Client: My target is an ACT domain-containing protein from Candidatus Bipolaricaulota: MKEFSFILGNNPGALAEISEALGAEHVNLEAVAGVTVLDEGVIAIVTDNPDKTRKVLRAKEVEFEEREALVMAMPHQPGQLASILGRLADEGINVLSCYCTVEKNQIVFTVDKVDRAKAIFRIP

The starting binder is this nanobody: EVQLVESGGGVVQPGGSLRLSCAASGFSLRYYNMYWYRQAAGIERELIASISSRGSTNYVKSVKGRFTISRDNSENTMYLQMNSLRAEDTGLYYCAKRRPVPIFDLDFGSEEYFYWGQGTLVTVSS

Here is the predicted structure of the unmutated complex.
Amino acid sequence: MKEFSFILGNNPGALAEISEALGAEHVNLEAVAGVTVLDEGVIAIVTDNPDKTRKVLRAKEVEFEEREALVMAMPHQPGQLASILGRLADEGINVLSCYCTVEKNQIVFTVDKVDRAKAIFRIP
Amino acid sequence: EVQLVESGGGVVQPGGSLRLSCAASGFSLRYYNMYWYRQAAGIERELIASISSRGSTNYVKSVKGRFTISRDNSENTMYLQMNSLRAEDTGLYYCAKRRPVPIFDLDFGSEEYFYWGQGTLVTVSS
């Protein structure tokens, strides 16, 4: 799956405009993460349609980067996240982003060594 | 392709004025905070002014009250009006925009996380 990441200035309507445009194209948000860092909004999304997501962002003239996202099962139990992170750390793999999906028992990771992480977790 | 093109630099006497422009392409200015930096010879670039996507402005002490940052989203252009110029204002002036970064990359101050224009030279001399 694809993570789309972009930065927005401190404008409370900007993310809403992008979300409305995605909804108008019938693009479903599988996961969303956003934080403010140094007065900038850092946003990451995973959707069900990367091609339409790219078209919407380009049409809005929002500059973005794409990364392969690992969407993984994570049972809702104590210690599951620590186990996943521990395995990545043991292999020297840095986590670039980590957030929950809208659906239960799933988590998104983006990492610096994608093929290595796929091998560790047996992701096709 | 993101591009930033500065213009409006030149030679001016102390106490004079200049208006710098930053023409942006490859993105809509309305979504972004924008920055002016300057660089004197032999020194690292320094932030001098910023303007948020909503138009809120901030200035470093050395230029506050003399410089005014503004934006025209319809022309996709940012400006820096420089008044009461001093010899110490001499340098290369850059506009800048932040690049997309991963959520866990906390080094937002690094120059590698900005797009830069080529700069426009301001010389304040008699």

How does it sit?

Consultant: The structures are computer models, and the binding effects are predicted from them rather than measured. Numbering runs sequentially along each chain, without an antibody scheme.

In the binder's CDR1, Y31 lies against target L8, A14 and V62, while N33 and Y35 hydrogen-bond to target E40. CDR2 meets the target loop from G9 to P12. In CDR3, P100 rests on target E63 to E65, I103 and F104 form backbone hydrogen bonds with target L96, and F108 covers target I7, V37, L38 and V42.

Client: With that as the reference, what do the binder mutations S28->V and F104->M do?

Consultant: Predicted binding is weaker, so neither is kept. V28 retains the backbone bond to target E61 and adds packing there. M104 still lies along target V95 to S97 but loses C98, while binder I103 picks up target A33. The step cannot tell us which mutation costs more.

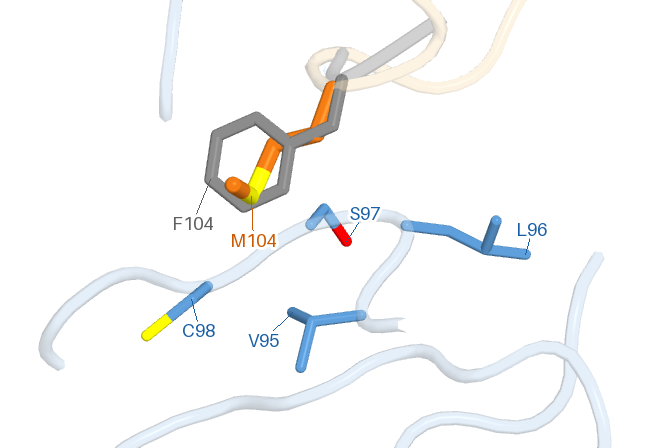
F104->M beside target V95, L96, S97 and C98, with the old side chain gray, the new one orange and target residues blue. Throughout, dashed lines are the polar contacts of just the one model drawn; the text goes by what most predictions agree on, which may be fewer bonds.

Client: What about Y31->K with F104->L?

Consultant: This also weakens predicted binding, and the reference stands. The variant has no reliable modelled placement, so its contacts are unknown. A charged lysine may suit the nonpolar patch at target L8, A14 and V62 poorly, but that is an inference.

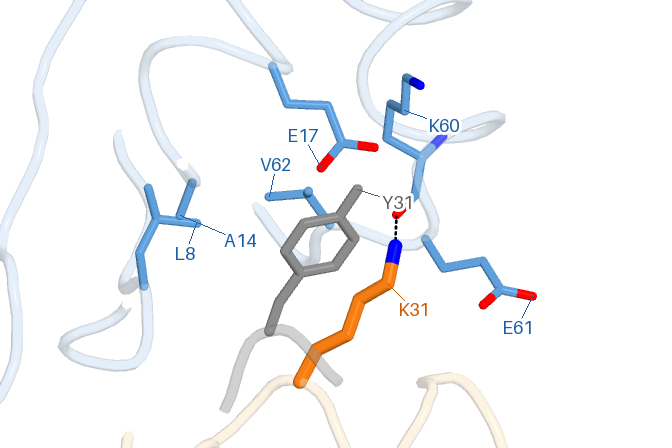
Y31->K among target L8, A14, E17, K60, E61 and V62.

Client: And Y31->F with I103->L?

Consultant: Predicted binding is stronger, and this becomes the reference. Without the hydroxyl, F31 loses the hydrogen bond to target E17, but packs against target E17 and K60 as well as the original patch. L103 keeps its backbone bond and adds target V42 and Y99 to A44 and S97. Broader packing at either site could explain the gain.

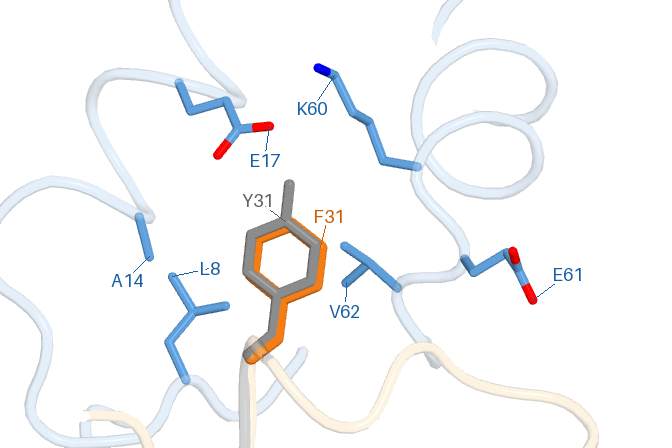
Y31->F with target L8, A14, E17 and K60 to V62.

Client: How do N33->G and F104->T fare?

Consultant: Predicted binding is much weaker, so both are dropped. No dependable pose emerges. Glycine cannot supply N33's side-chain hydrogen bonds to target D39 and E40, and threonine offers target V95 to C98 less nonpolar surface. Either loss might matter.

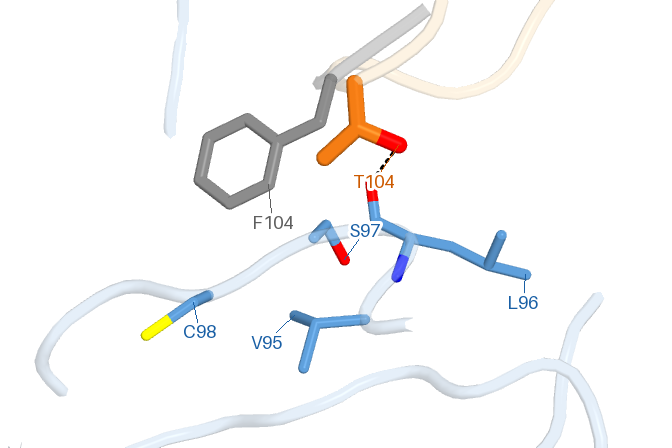
F104->T next to target V95 to C98.

Client: Suppose F27->L comes with the reversal F31->Y.

Consultant: Predicted binding is about the same, and the reference keeps both phenylalanines. Binder position 27 only grazes target E61 either way. Y31 regains the hydrogen bond to target E17 and retains most of the packing. Both rings seem acceptable here, which hints that I103->L mattered in the earlier gain, without isolating it.

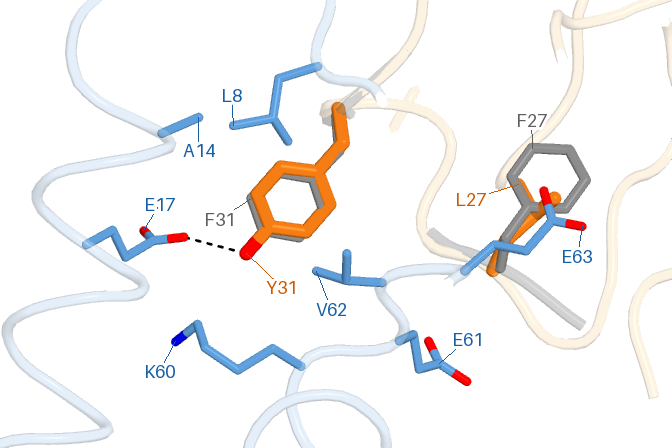
F31->Y and F27->L with target L8, A14, E17 and K60 to E63.

Client: What happens with S52->G and F104->L?

Consultant: The pair strengthens predicted binding and is carried forward. In CDR2, S52 has no consistent target contact, and G52 just brushes target N10. L104 holds the backbone bond and the packing along target V95 to S97, but loses C98 as methionine does. These contacts don't explain the gain. They do suggest that touching C98 is optional, and that lysine was the likelier problem when Y31->K accompanied F104->L.

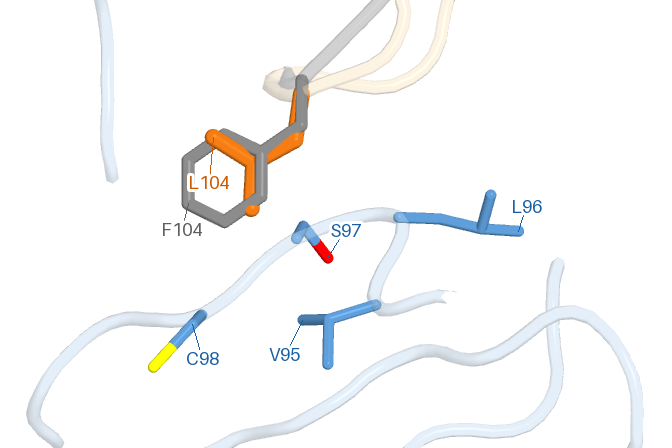
F104->L alongside target V95 to C98.

Client: Then S28->N with Y115->K?

Consultant: Predicted binding is stronger again, giving a new reference. N28 keeps serine's backbone bond to target E61. At the end of CDR3, K115 gives up tyrosine's hydrogen bond and packing with target E63, while binder R98 gains contact with target I7. A positive charge may suit this acidic neighborhood, but K115 has no stable partner, so the cause is uncertain.

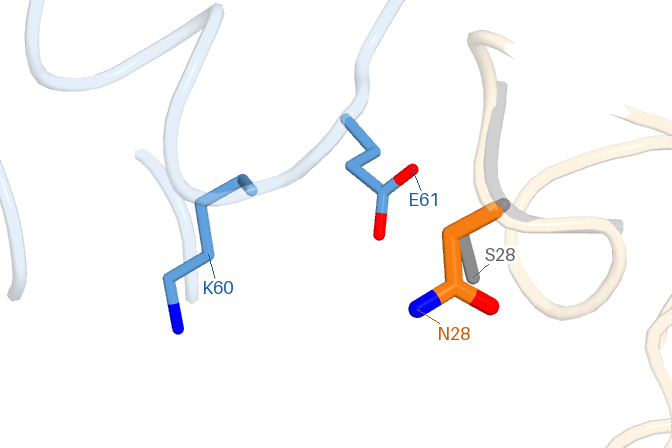
S28->N near target K60 and E61.

Client: What do F31->V and R98->N do?

Consultant: They leave predicted binding far weaker and are discarded. There is no trustworthy pose to inspect. Valine probably cannot span the ring's patch, and asparagine may be too short to reach target I7 and E40 as R98 does, besides lacking its charge.

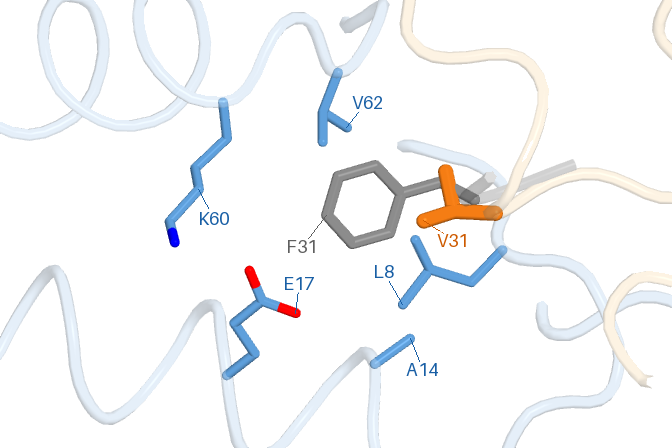
F31->V laid onto the reference's pose, with target L8, A14, E17, K60 and V62.

Client: How about F31->Q and P100->V?

Consultant: Predicted binding is much weaker, so the reference holds. Q31 keeps the backbone bond to target G9 but loses all the ring's packing. V100 retains proline's contacts with target F6 and E63 to E65, and adds S5. The uncovered patch looks the likelier cause, although losing proline could also loosen CDR3.

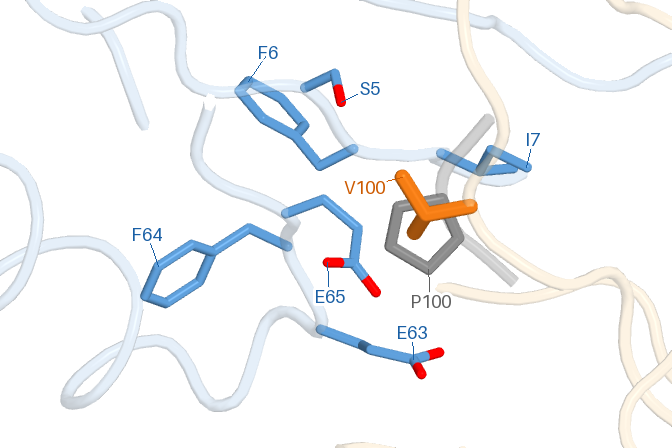
P100->V with target S5 to I7 and E63 to E65.

Client: And N28->W with P102->Y?

Consultant: This step gives far weaker predicted binding and is not kept. W28 adds packing on target K60 and E61. In CDR3, Y102 still touches target R67 and L96, and gains a hydrogen bond to R67. Added contacts don't account for such a drop. Perhaps P102 shapes the loop so that the next residues can pair with the target strand.

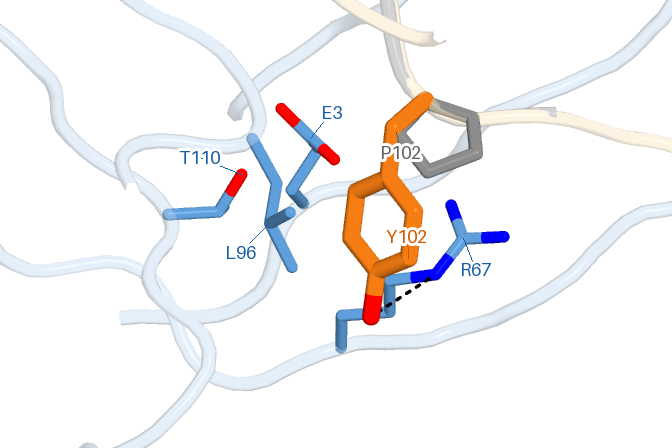
P102->Y with target E3, R67, L96 and T110.

Client: What comes of N28->L and S53->M?

Consultant: Much weaker predicted binding, and the reference stays. L28 adds packing on target E61, and M53 reaches beyond target G9 to N11. However, binder N33 loses its hydrogen bond to target E40, and binder R54 leaves target P12. The longer methionine may displace its neighbors, though the mutations are not separated.

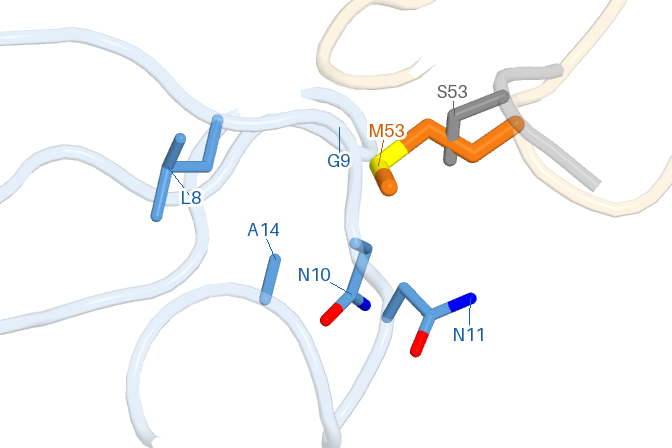
S53->M beside target L8 to N11 and A14.

Client: What about N28->Y with R54->N?

Consultant: Predicted binding is essentially unchanged, so neither is adopted. Y28 rests on target K60 and E61. N54 trades arginine's packing on target N11 and P12 for hydrogen bonds to N10, which binder S53 now bonds as well. Binder N33 again loses its bond to target E40, so gains and losses may cancel. Since a large residue can be accommodated at 28, suspicion in the previous two steps shifts toward P102->Y and S53->M.

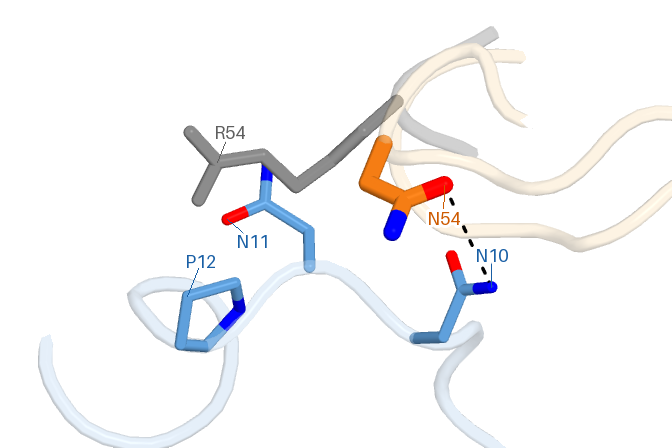
R54->N with target N10, N11 and P12.

Client: How do Y35->N and R99->Y compare?

Consultant: Predicted binding is weaker, and both are left behind. The shorter N35 no longer reaches target E40. In CDR3, Y99 replaces a salt bridge to target E65 with glancing contacts at I7 and E63. Target E40 also loses its bond with binder N33 and its packing with binder F108. Leaving these acidic side chains with fewer partners plausibly explains the decline.

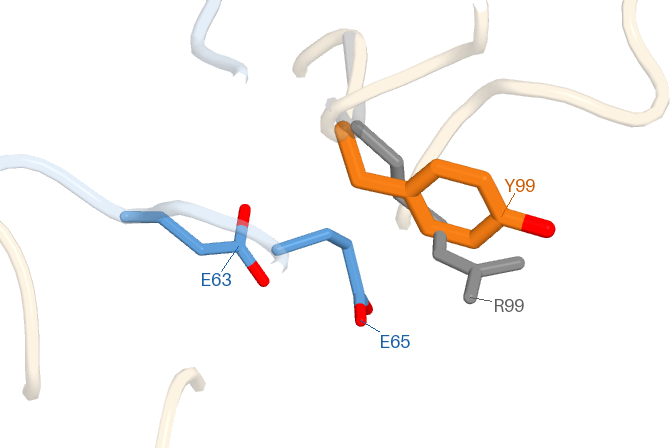
R99->Y near target E63 and E65.

Client: And F31->M with P100->E?

Consultant: Together they make predicted binding far weaker, so the reference remains. M31 touches target A14 and I18 but abandons L8, E17, K60 and V62, suggesting that a flexible nonpolar chain cannot replace a ring. E100 gains a hydrogen bond to target S5 and a salt bridge to R67. It also loses packing on target E63 and F64 and puts a negative charge beside E65.

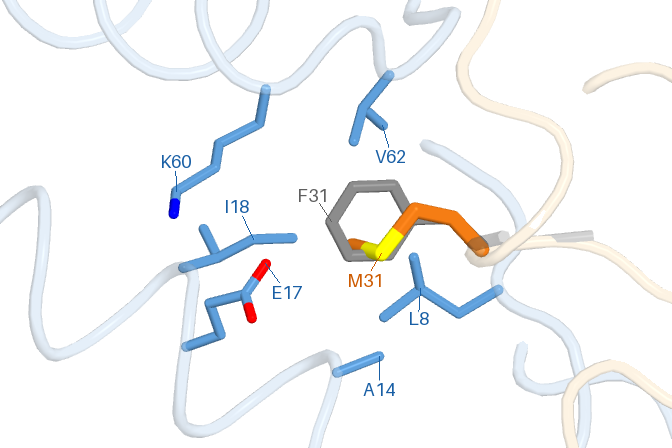
F31->M among target L8, A14, E17, I18, K60 and V62.

Client: What do N33->L and P100->S give?

Consultant: Weaker predicted binding, and neither is retained. L33 still touches target E40 but cannot make asparagine's hydrogen bonds to it or to the backbone of target N10 and D39. S100 bonds to target S5 and stays against E65, yet loses F6, E63 and F64. Both mutations remove interactions, so either could be responsible.

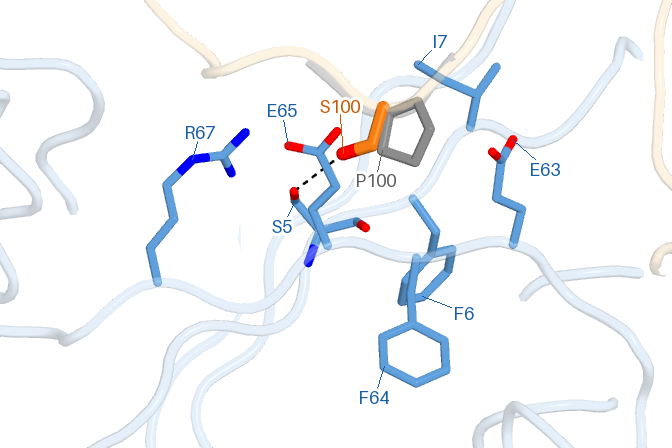
P100->S with target S5 to I7, E63 to E65 and R67.

Client: Which design comes out best overall?

Consultant: The one carrying S28->N, Y31->F, S52->G, I103->L, F104->L and Y115->K. Its predicted binding is far stronger than the starting design's, and its interface is modelled with confidence. Its sequence is: EVQLVESGGGVVQPGGSLRLSCAASGFNLRFYNMYWYRQAAGIERELIASIGSRGSTNYVKSVKGRFTISRDNSENTMYLQMNSLRAEDTGLYYCAKRRPVPLLDLDFGSEEYFKWGQGTLVTVSS

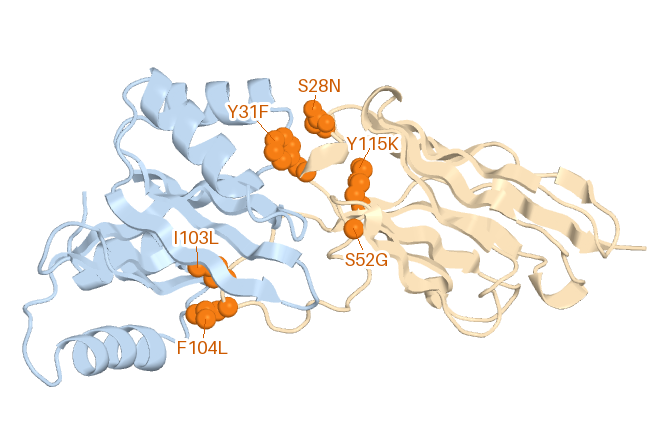
The whole final complex, with the target pale blue, the binder pale orange and side chains that differ from the start as orange spheres.

Client: So what does this target want from a binder?

Consultant: The mutations come in pairs, so preferences at single positions are inferences. The predictions favor an aromatic ring, F or Y, at binder position 31, over target L8, A14 and V62. They favor polar partners for the target's glutamates: binder N33 and Y35 for E40, binder K97 for E63, and binder R99 for E65.

In CDR3, they favor keeping R98 and the prolines at 100 and 102, followed by leucines at 103 and 104 whose backbones pair with target L96. Binder F108 covers another nonpolar patch, though it is never varied. Small residues appear to suit binder positions 52 and 53, while 28 bonds through its backbone and seems more permissive, and 115 needs no ring.

The predictions argue against nonaromatic residues at 31, replacing those prolines, adding bulk at 53, or stripping partners from target E40 and E65, even when the change brings new contacts of its own.